The target was a cytotoxin, or possibly one domain of it, and the binder was a nanobody (VHH) of 123 residues. The site spanned parts of the toxin's helices, strands and loops, mixing hydrophobic side chains with acidic and basic ones. All structures and effects on binding described here were computed, and none was tested experimentally.

Target sequence: MKIYYSQLFKEKVNKLPPDVKKILKKKLELLLQNPYHPSLRTKKIQGTKDIFETSITMGIRLTWQYKEDGIILRNIGEHDKTLKNP

Starting nanobody: QVQLQESGGGLVQAGGSLRLTCALSERISRIIELGWFRQPPGKEREFVASLYVSSDVKHYTDSVKGRFTISRDNAENTLYLQMNSLKTEDTAVYYCAAEDGYYGNPPSGQYYWGQGTQVTVSS

Modelled complex:
């Protein structure tokens, strides 16, 4: 399964604190194994067709979509800002 | 492992203030992130605020920014939510939550939850 990265995701992930980056790495490993793992709290974003949100921390969200051969990581950051621009 | 107990809820008029308290059974230094969630009547539990313990970085949902303040007292093992300028839409059961150390407590990814405290804001 391949992971693709949006330009927005790349820019936002670089600004995350190192501790949050470590959590992100672990959560991404879980996401690839089972996107419905309870700790991820994955939900489909209403008003979109195939965009999902996943909890990285209590206040940090990841948005992503399935692709033919993997997933694309779309946006990451503060809860409300990320969900307004999934 | 971590036990949490909320207090400070109650009935308050719109525009009023309340301070919620969450007592933890573990030292805050063992916790990676603390937070507050709420469940409005007939709705799912939703994010309110969080505090990253190591850096004291705080995040808030937009509807509470400028009105609510999350804080902690490490010596008292206590998390707070100061709620000012309360609105009727803030009516909910409020839950404190903790995610213990990723690095010291392997891969639960689990939040520990309190039992909740009712906040009711009347018009």
């Amino acid at each position: 399964m391949k992971i693709y990265y949006s330009q927005l995701f790349k820019e936002k992930v670089n600004k995350l604190p190192p501790d949050v980056k470590k959590i992100l790495k672990k959560k991404l490993e879980l996401l690839l194994q089972n996107p419905y793992h309870p700790s991820l709290r994955t939900k489909k974003i209403q008003g979109t067709k195939d965009i999902f949100e996943t909890s990285i921390t209590m206040g940090i969200r990841l948005t992503w979509q399935y692709k033919e051969d993997g997933i694309i990581l779309r946006n990451i950051g503060e809860h409300d800002k990320t969900l307004k621009n999934p | 492992q971590v036990q949490l107990q909320e207090s400070g809820g109650g009935l308050v008029q719109a525009g009023g203030s309340l301070r919620l308290t969450c007592a933890l059974s573990e030292r805050i230094s063992r916790i990676i992130e603390l937070g507050w969630f709420r469940q409005p009547p007939g709705k799912e539990r939703e994010f309110v605020a969080s505090l990253y313990v190591s850096s004291d970085v705080k995040h808030y949902t937009d509807s509470v920014k400028g009105r609510f303040t999350i804080s902690r007292d490490n010596a008292e093992n206590t998390l707070y939510l100061q709620m000012n300028s309360l609105k009727t839409e803030d009516t909910a059961v409020y839950y404190c939550a903790a995610e213990d150390g990723y690095y010291g407590n392997p891969p639960s990814g689990q939040y520990y939850w309190g039992q909740g405290t009712q906040v009711t804001v009347s018009s």

Residues are numbered sequentially along each chain, without an antibody numbering scheme. At the start, the nanobody's Glu33, Phe37, Phe47, Ser50 and Tyr111 gathered around target Met58. Its CDR2 residues Tyr52 and His59 rested against target Ile23 and Ile60, while framework Thr61 and Lys65 made polar contacts with target Asp80 and Glu78. Each round applied substitutions to the incumbent, the best design up to that point.

## Round 1: Y102L/Y111W

Y102L/Y111W, both in CDR3, left predicted affinity about the same, and the starting design stayed. Tyr102 had lacked a steady contact, whereas leucine reached target Lys26. Tryptophan at 111 lay against target Arg41 and Met58 just as tyrosine had, so the larger ring found no new partner. Binder Glu99 also formed a salt bridge with target Lys27, but the added contacts brought no net benefit.

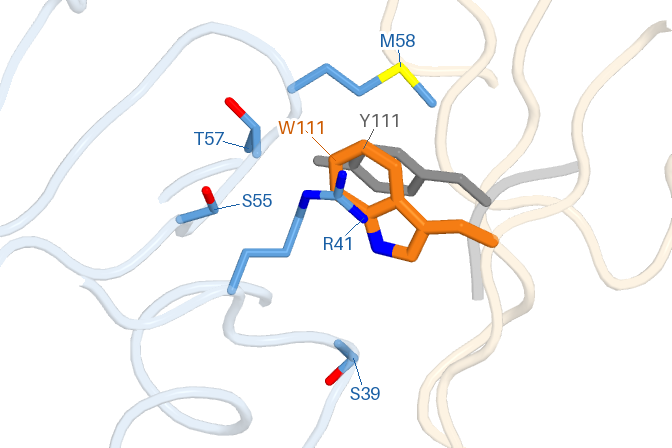
Y111W near target Arg41 and Met58, with the old side chain in gray, the new one in orange and target residues in blue. The close-ups each come from a single predicted structure, whose polar contacts are dashed; the text follows the consensus of the predictions, so the two can differ.

## Round 2: H59F/Y102T

With H59F/Y102T, computed binding was essentially unchanged, and neither substitution was kept. Phenylalanine at CDR2 position 59 packed against target Ile60 as histidine had, suggesting that either flat ring could cover this hydrophobic side chain. At CDR3 position 102, neither tyrosine nor threonine engaged the target consistently.

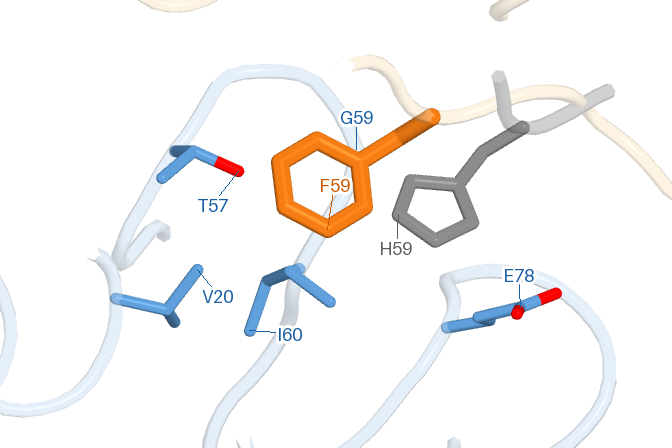
H59F with target Val20, Ile60 and Glu78.

## Round 3: P107K

P107K made no appreciable difference to predicted affinity and was set aside. This CDR3 position had no stable contact as either proline or lysine, so the new charge went unpaired across the interface. Elsewhere in the loop, Glu99 paired with target Lys27 and Tyr103 leaned on target Lys26, without a computed gain.

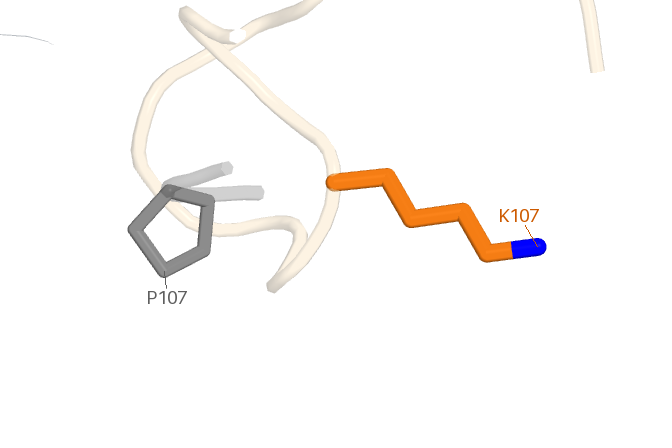
P107K, with the old binder overlaid on the new pose and no target residue near enough to draw.

## Round 4: Y52L

Y52L raised predicted affinity and became the incumbent. Tyrosine at this CDR2 position had packed against target Ile23, while leucine settled against target Thr57. In CDR3, Tyr103 gained contact with target Lys27. A smaller aliphatic side chain may have fitted better between the helix and strand carrying Ile23 and Thr57, letting the rest of the nanobody seat more favorably.

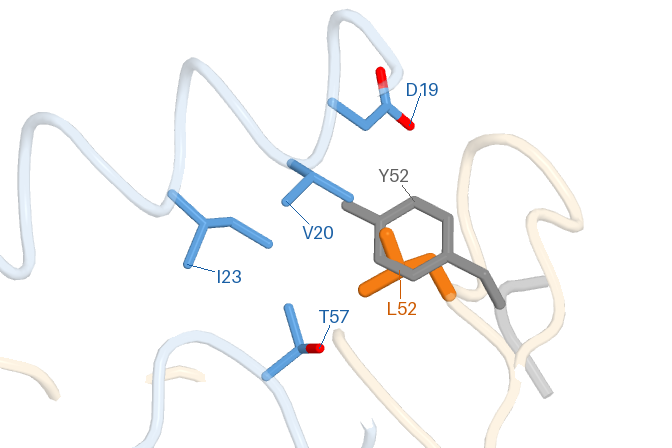
Y52L among target Asp19, Val20, Ile23 and Thr57.

## Round 5: G104Y/Q110M

Computed binding held level after G104Y/Q110M in CDR3, so the incumbent remained the Y52L design. Position 104 made no lasting contact even with a large ring in place of glycine. Gln110 had only grazed target Arg41, and methionine brushed both Arg41 and Pro38, apparently too lightly for its hydrophobicity to matter.

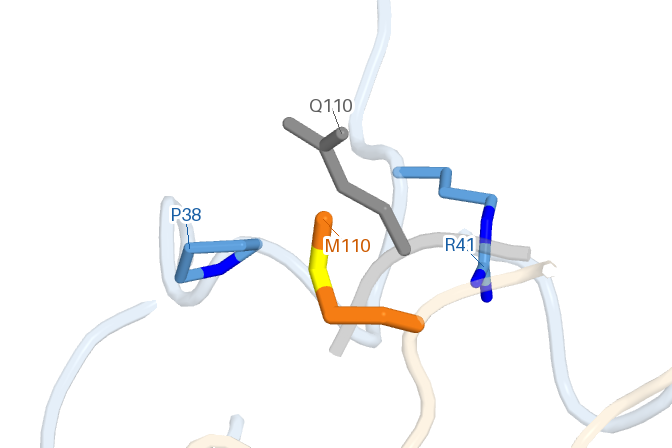
Q110M beside target Pro38 and Arg41.

## Round 6: S55I

S55I sent predicted affinity sharply lower and was discarded. In the incumbent, CDR2 Ser55 hydrogen-bonded to target Asp19. Isoleucine could not do so and packed against target Pro17 instead, while binder Val57 lost its own contact with that proline. Tyr103 also came away from target Lys27, although Ala97 gained contact with target Met58. A bulky, branched hydrophobic group next to the aspartate probably crowded the loop out of its preferred position.

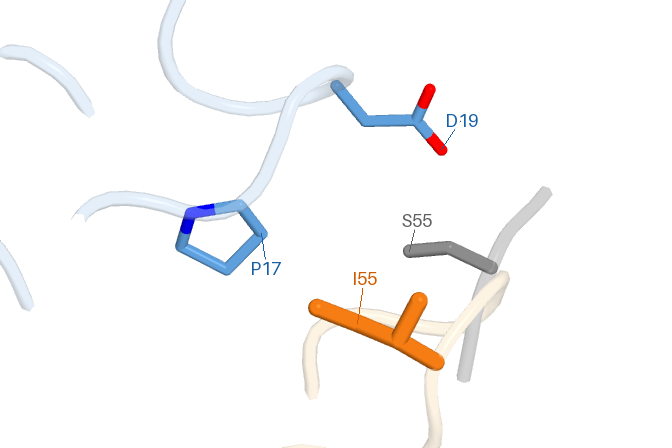
S55I next to target Pro17 and Asp19.

## Round 7: V57R

Computed binding went up with V57R, which joined Y52L in the incumbent. Valine at this CDR2 position had touched only target Pro17. Arginine preserved that contact, extended along target Asp19 and formed a salt bridge with it. Its long aliphatic stem and charged tip plausibly suited a proline and a carboxylate lying side by side. Binder Ser54 gave up a hydrogen bond to Asp19, and Ala97 came against target Met58.

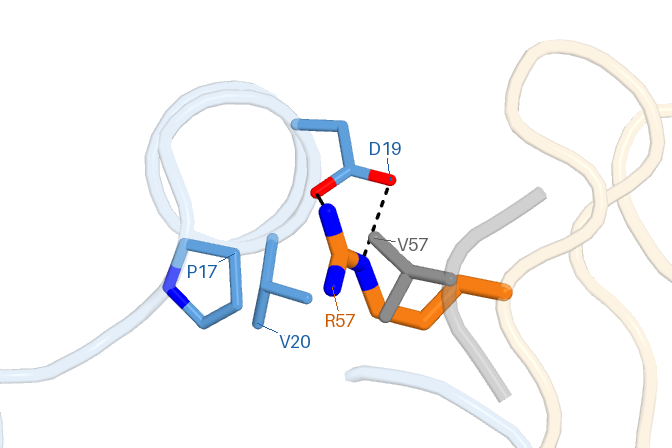
V57R with target Pro17, Asp19 and Val20.

## Round 8: Y103I/S108G

Predicted affinity was lower for Y103I/S108G, and this CDR3 pair was dropped. Tyr103 had lain across target Lys27 and Leu30. Isoleucine retained Leu30 but exchanged Lys27 for Lys26, perhaps covering the helix less well than a broad ring. Position 108 had no steady contact before or after. The contacts pointed toward Y103I, though this round alone could not separate the substitutions.

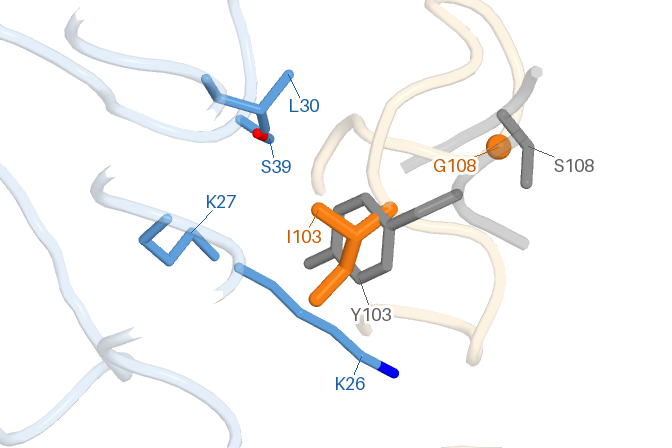
Y103I/S108G, with target Lys26, Lys27, Leu30 and Ser39.

## Round 9: S108G

S108G alone left computed binding about where it was and was not adopted. Neither serine nor glycine held a contact with the target. Since glycine was tolerated here, the decline in round 8 most likely came from replacing Tyr103.

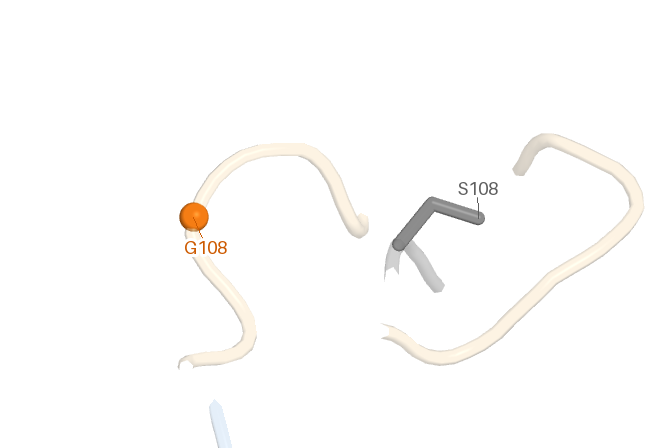
S108G, with the earlier binder superposed on the new pose and no target residue within drawing range.

## Round 10: L52P/R57G

L52P/R57G caused a large fall in predicted affinity, and the incumbent stood. Leu52 had by now been packing against both Ile23 and Thr57 of the target, and Arg57 had held target Pro17 and Asp19. Neither replacement maintained a contact. Binder His59 also left target Glu78, and the return of the Ser54 hydrogen bond to Asp19 did not compensate. Proline and glycine may additionally have disturbed the CDR2 backbone, but their separate effects were unresolved.

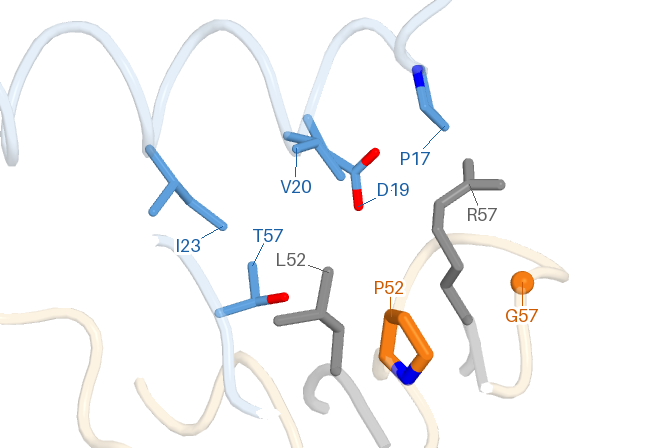
L52P/R57G facing target Pro17, Asp19, Ile23 and Thr57.

## Round 11: N105G

Predicted affinity scarcely moved with N105G, which was not carried forward. CDR3 Asn105 had no regular partner on the target and glycine acquired none, consistent with a side chain that contributed little to the interface.

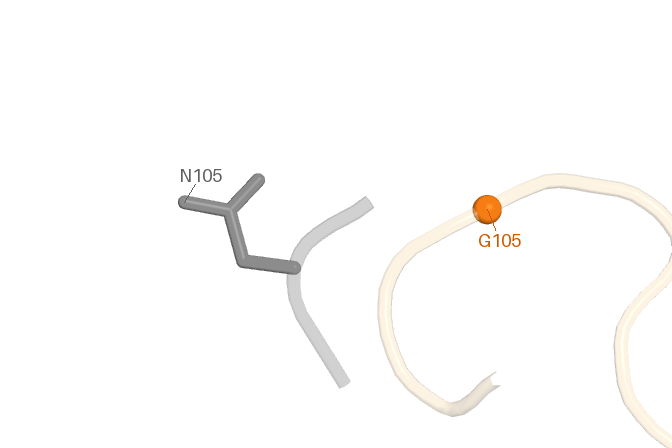
N105G, with the previous binder laid over the new pose and no target residue close enough to show.

## Round 12: S50T

S50T drove computed binding far down and was rejected. Both serine and threonine at this CDR2 position packed against target Met58, so the contacts alone did not explain the loss. One possibility was that the space around the methionine was too tight for threonine's extra methyl group.

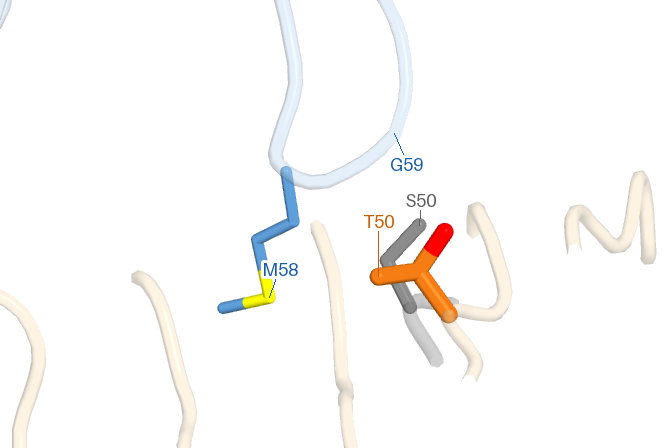
S50T beside target Met58 and Gly59.

## Round 13: G35R

Predicted affinity was much lower with G35R, leaving the incumbent in place. CDR1 Gly35 had made only glancing contact with target Met58. The arginine variant could not be docked reliably, so its contacts were unknown. Glycine probably left room for the methionine, and a long, charged side chain would be expected to obstruct that space.

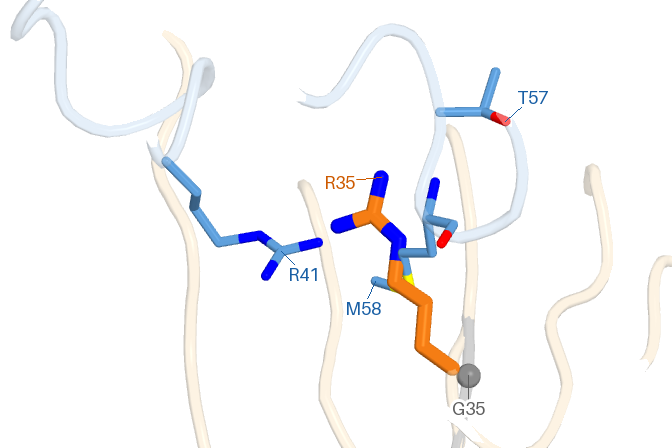
G35R, with the variant placed on the earlier design's pose near target Arg41, Thr57 and Met58.

## Round 14: E99D/S108G

E99D/S108G gave higher predicted affinity, and both CDR3 substitutions entered the incumbent. Glu99 had formed a salt bridge with target Lys27, which the shorter aspartate gave up for a faint contact with target Met58. Position 108, previously clear of the target, now skimmed its His37 and Pro38. Tyr103 gained a backbone hydrogen bond to target His37, while Ala97 lost contact with Met58.

These shifts suggested that CDR3 had resettled against the target's His37 loop. S108G alone had been neutral, so E99D appeared necessary, but whether it also needed the glycine's flexibility was untested.

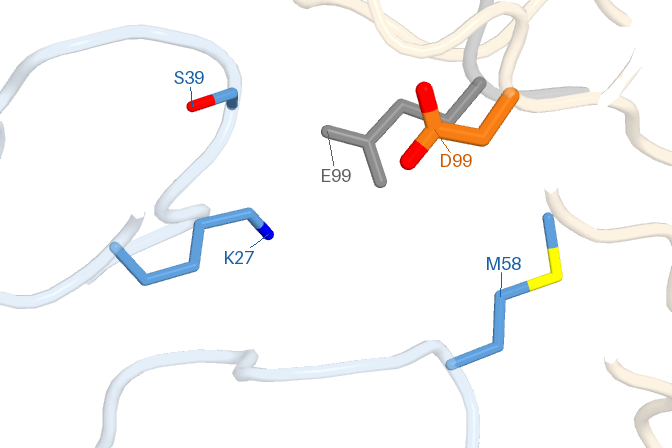
E99D with target Lys27, Ser39 and Met58.

## Round 15: Y103H

Computed binding went down with Y103H, and tyrosine was retained. In the new incumbent, Tyr103 packed against target Lys27, Leu30 and Ser39 and made the backbone hydrogen bond to His37. Histidine sustained none of these interactions. Its smaller, more polar ring was probably a poorer match for the leucine and the aliphatic part of the lysine.

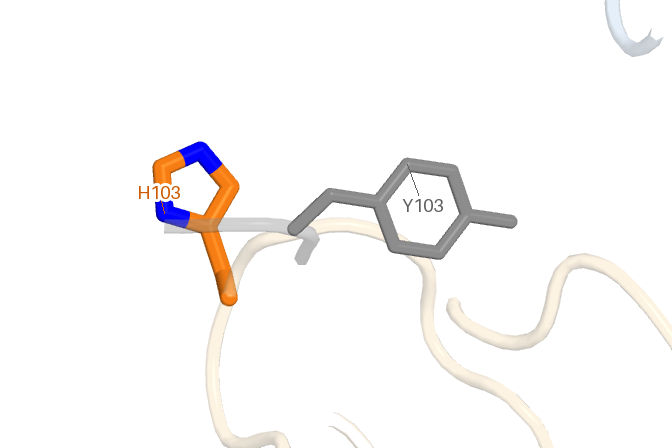
Y103H, with the old binder aligned to the new pose and no target residue near enough to appear.

## Round 16: E33L/L34I

E33L/L34I in CDR1 lowered predicted affinity steeply and was not kept. Glu33 had packed against target Thr57 and Met58 and hydrogen-bonded to the Met58 backbone, while Leu34 had only brushed that residue. No dependable pose emerged for the variant. A leucine side chain could not supply the hydrogen bond, which offered a plausible cause, but an effect of isoleucine at 34 could not be excluded.

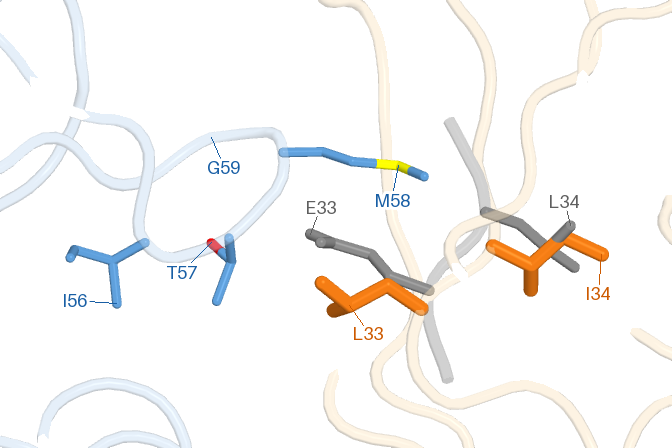
E33L/L34I near target Ile56, Thr57, Met58 and Gly59.

## Round 17: Y103G

Y103G reduced computed binding, so the incumbent was unchanged. Without the ring, packing against target Lys27 and Leu30 disappeared, leaving only slight contact with His37 and Ser39. Binder Gly109 also lost its main-chain hydrogen bond with target Ser39. Tyr103 thus seemed both to cover the helix and to steady nearby CDR3 residues.

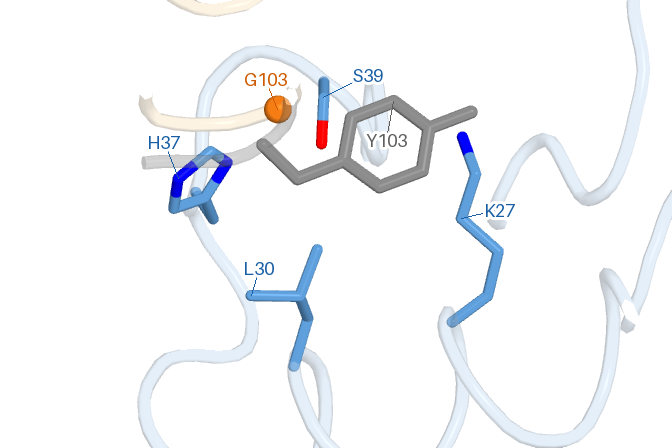
Y103G with target Lys27, Leu30, His37 and Ser39.

## Round 18: S55A

With S55A, predicted affinity was roughly unchanged, and serine stayed. Alanine lost the hydrogen bond to target Asp19 and made only marginal contact with it. That bond therefore appeared dispensable, at least with binder Arg57 present to pair with the aspartate. The result suggested that isoleucine's bulk had mattered more in round 6 than the missing hydroxyl.

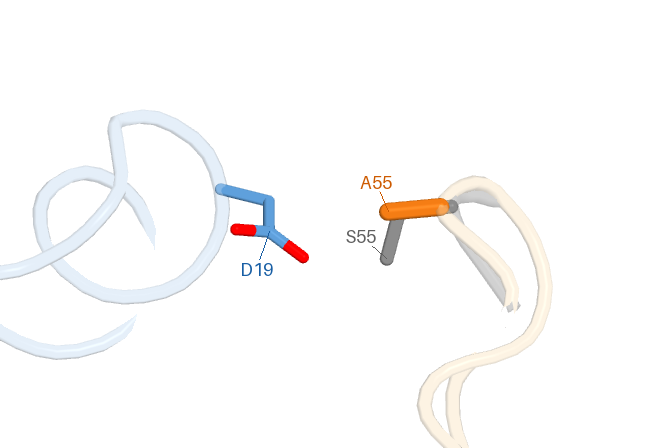
S55A beside target Asp19.

## The final design

The best design overall was the one from round 14, carrying Y52L/V57R/E99D/S108G. Its predicted affinity was far higher than that of the starting nanobody, and its interface was modeled with confidence.

Final nanobody: QVQLQESGGGLVQAGGSLRLTCALSERISRIIELGWFRQPPGKEREFVASLLVSSDRKHYTDSVKGRFTISRDNAENTLYLQMNSLKTEDTAVYYCAADDGYYGNPPGGQYYWGQGTQVTVSS

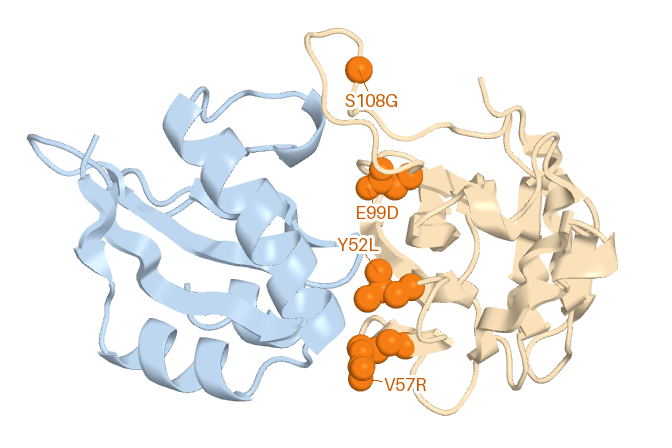
The whole final complex, with the target in pale blue, the binder in pale orange and side chains that differ from the start as orange spheres.

## What the predictions favored

The predictions favored a close fit around target Met58. The binder surrounded it with aromatic Phe37, Phe47 and Tyr111, small Gly35 and Ser50, and Glu33, which bonded to its backbone. Enlarging position 35 or 50, or replacing Glu33 and Leu34 together, was heavily penalized.

In CDR2, the models preferred leucine at 52 against target Ile23, arginine at 57 against target Pro17 and Asp19, and a small residue at 55. Isoleucine at 55 and the proline/glycine pair at 52 and 57 were changes to avoid. Binder Thr61, Asp62 and Lys65 supplied polar partners for target Asp80, Lys84 and Glu78, respectively, though these framework positions were never varied.

In CDR3, tyrosine at 103 was favored over isoleucine, histidine and glycine for covering target Lys27 and Leu30. Asp99 with Gly108 was preferred to keeping the Glu99 salt bridge, in a loop that made backbone hydrogen bonds to target His37 and Ser39. The substitutions tried at 102, 104, 105 and 107 offered little. Overall, computed binding favored room for the target's Met58, a positive charge beside its Asp19 and a broad aromatic ring against the helix bearing Leu30.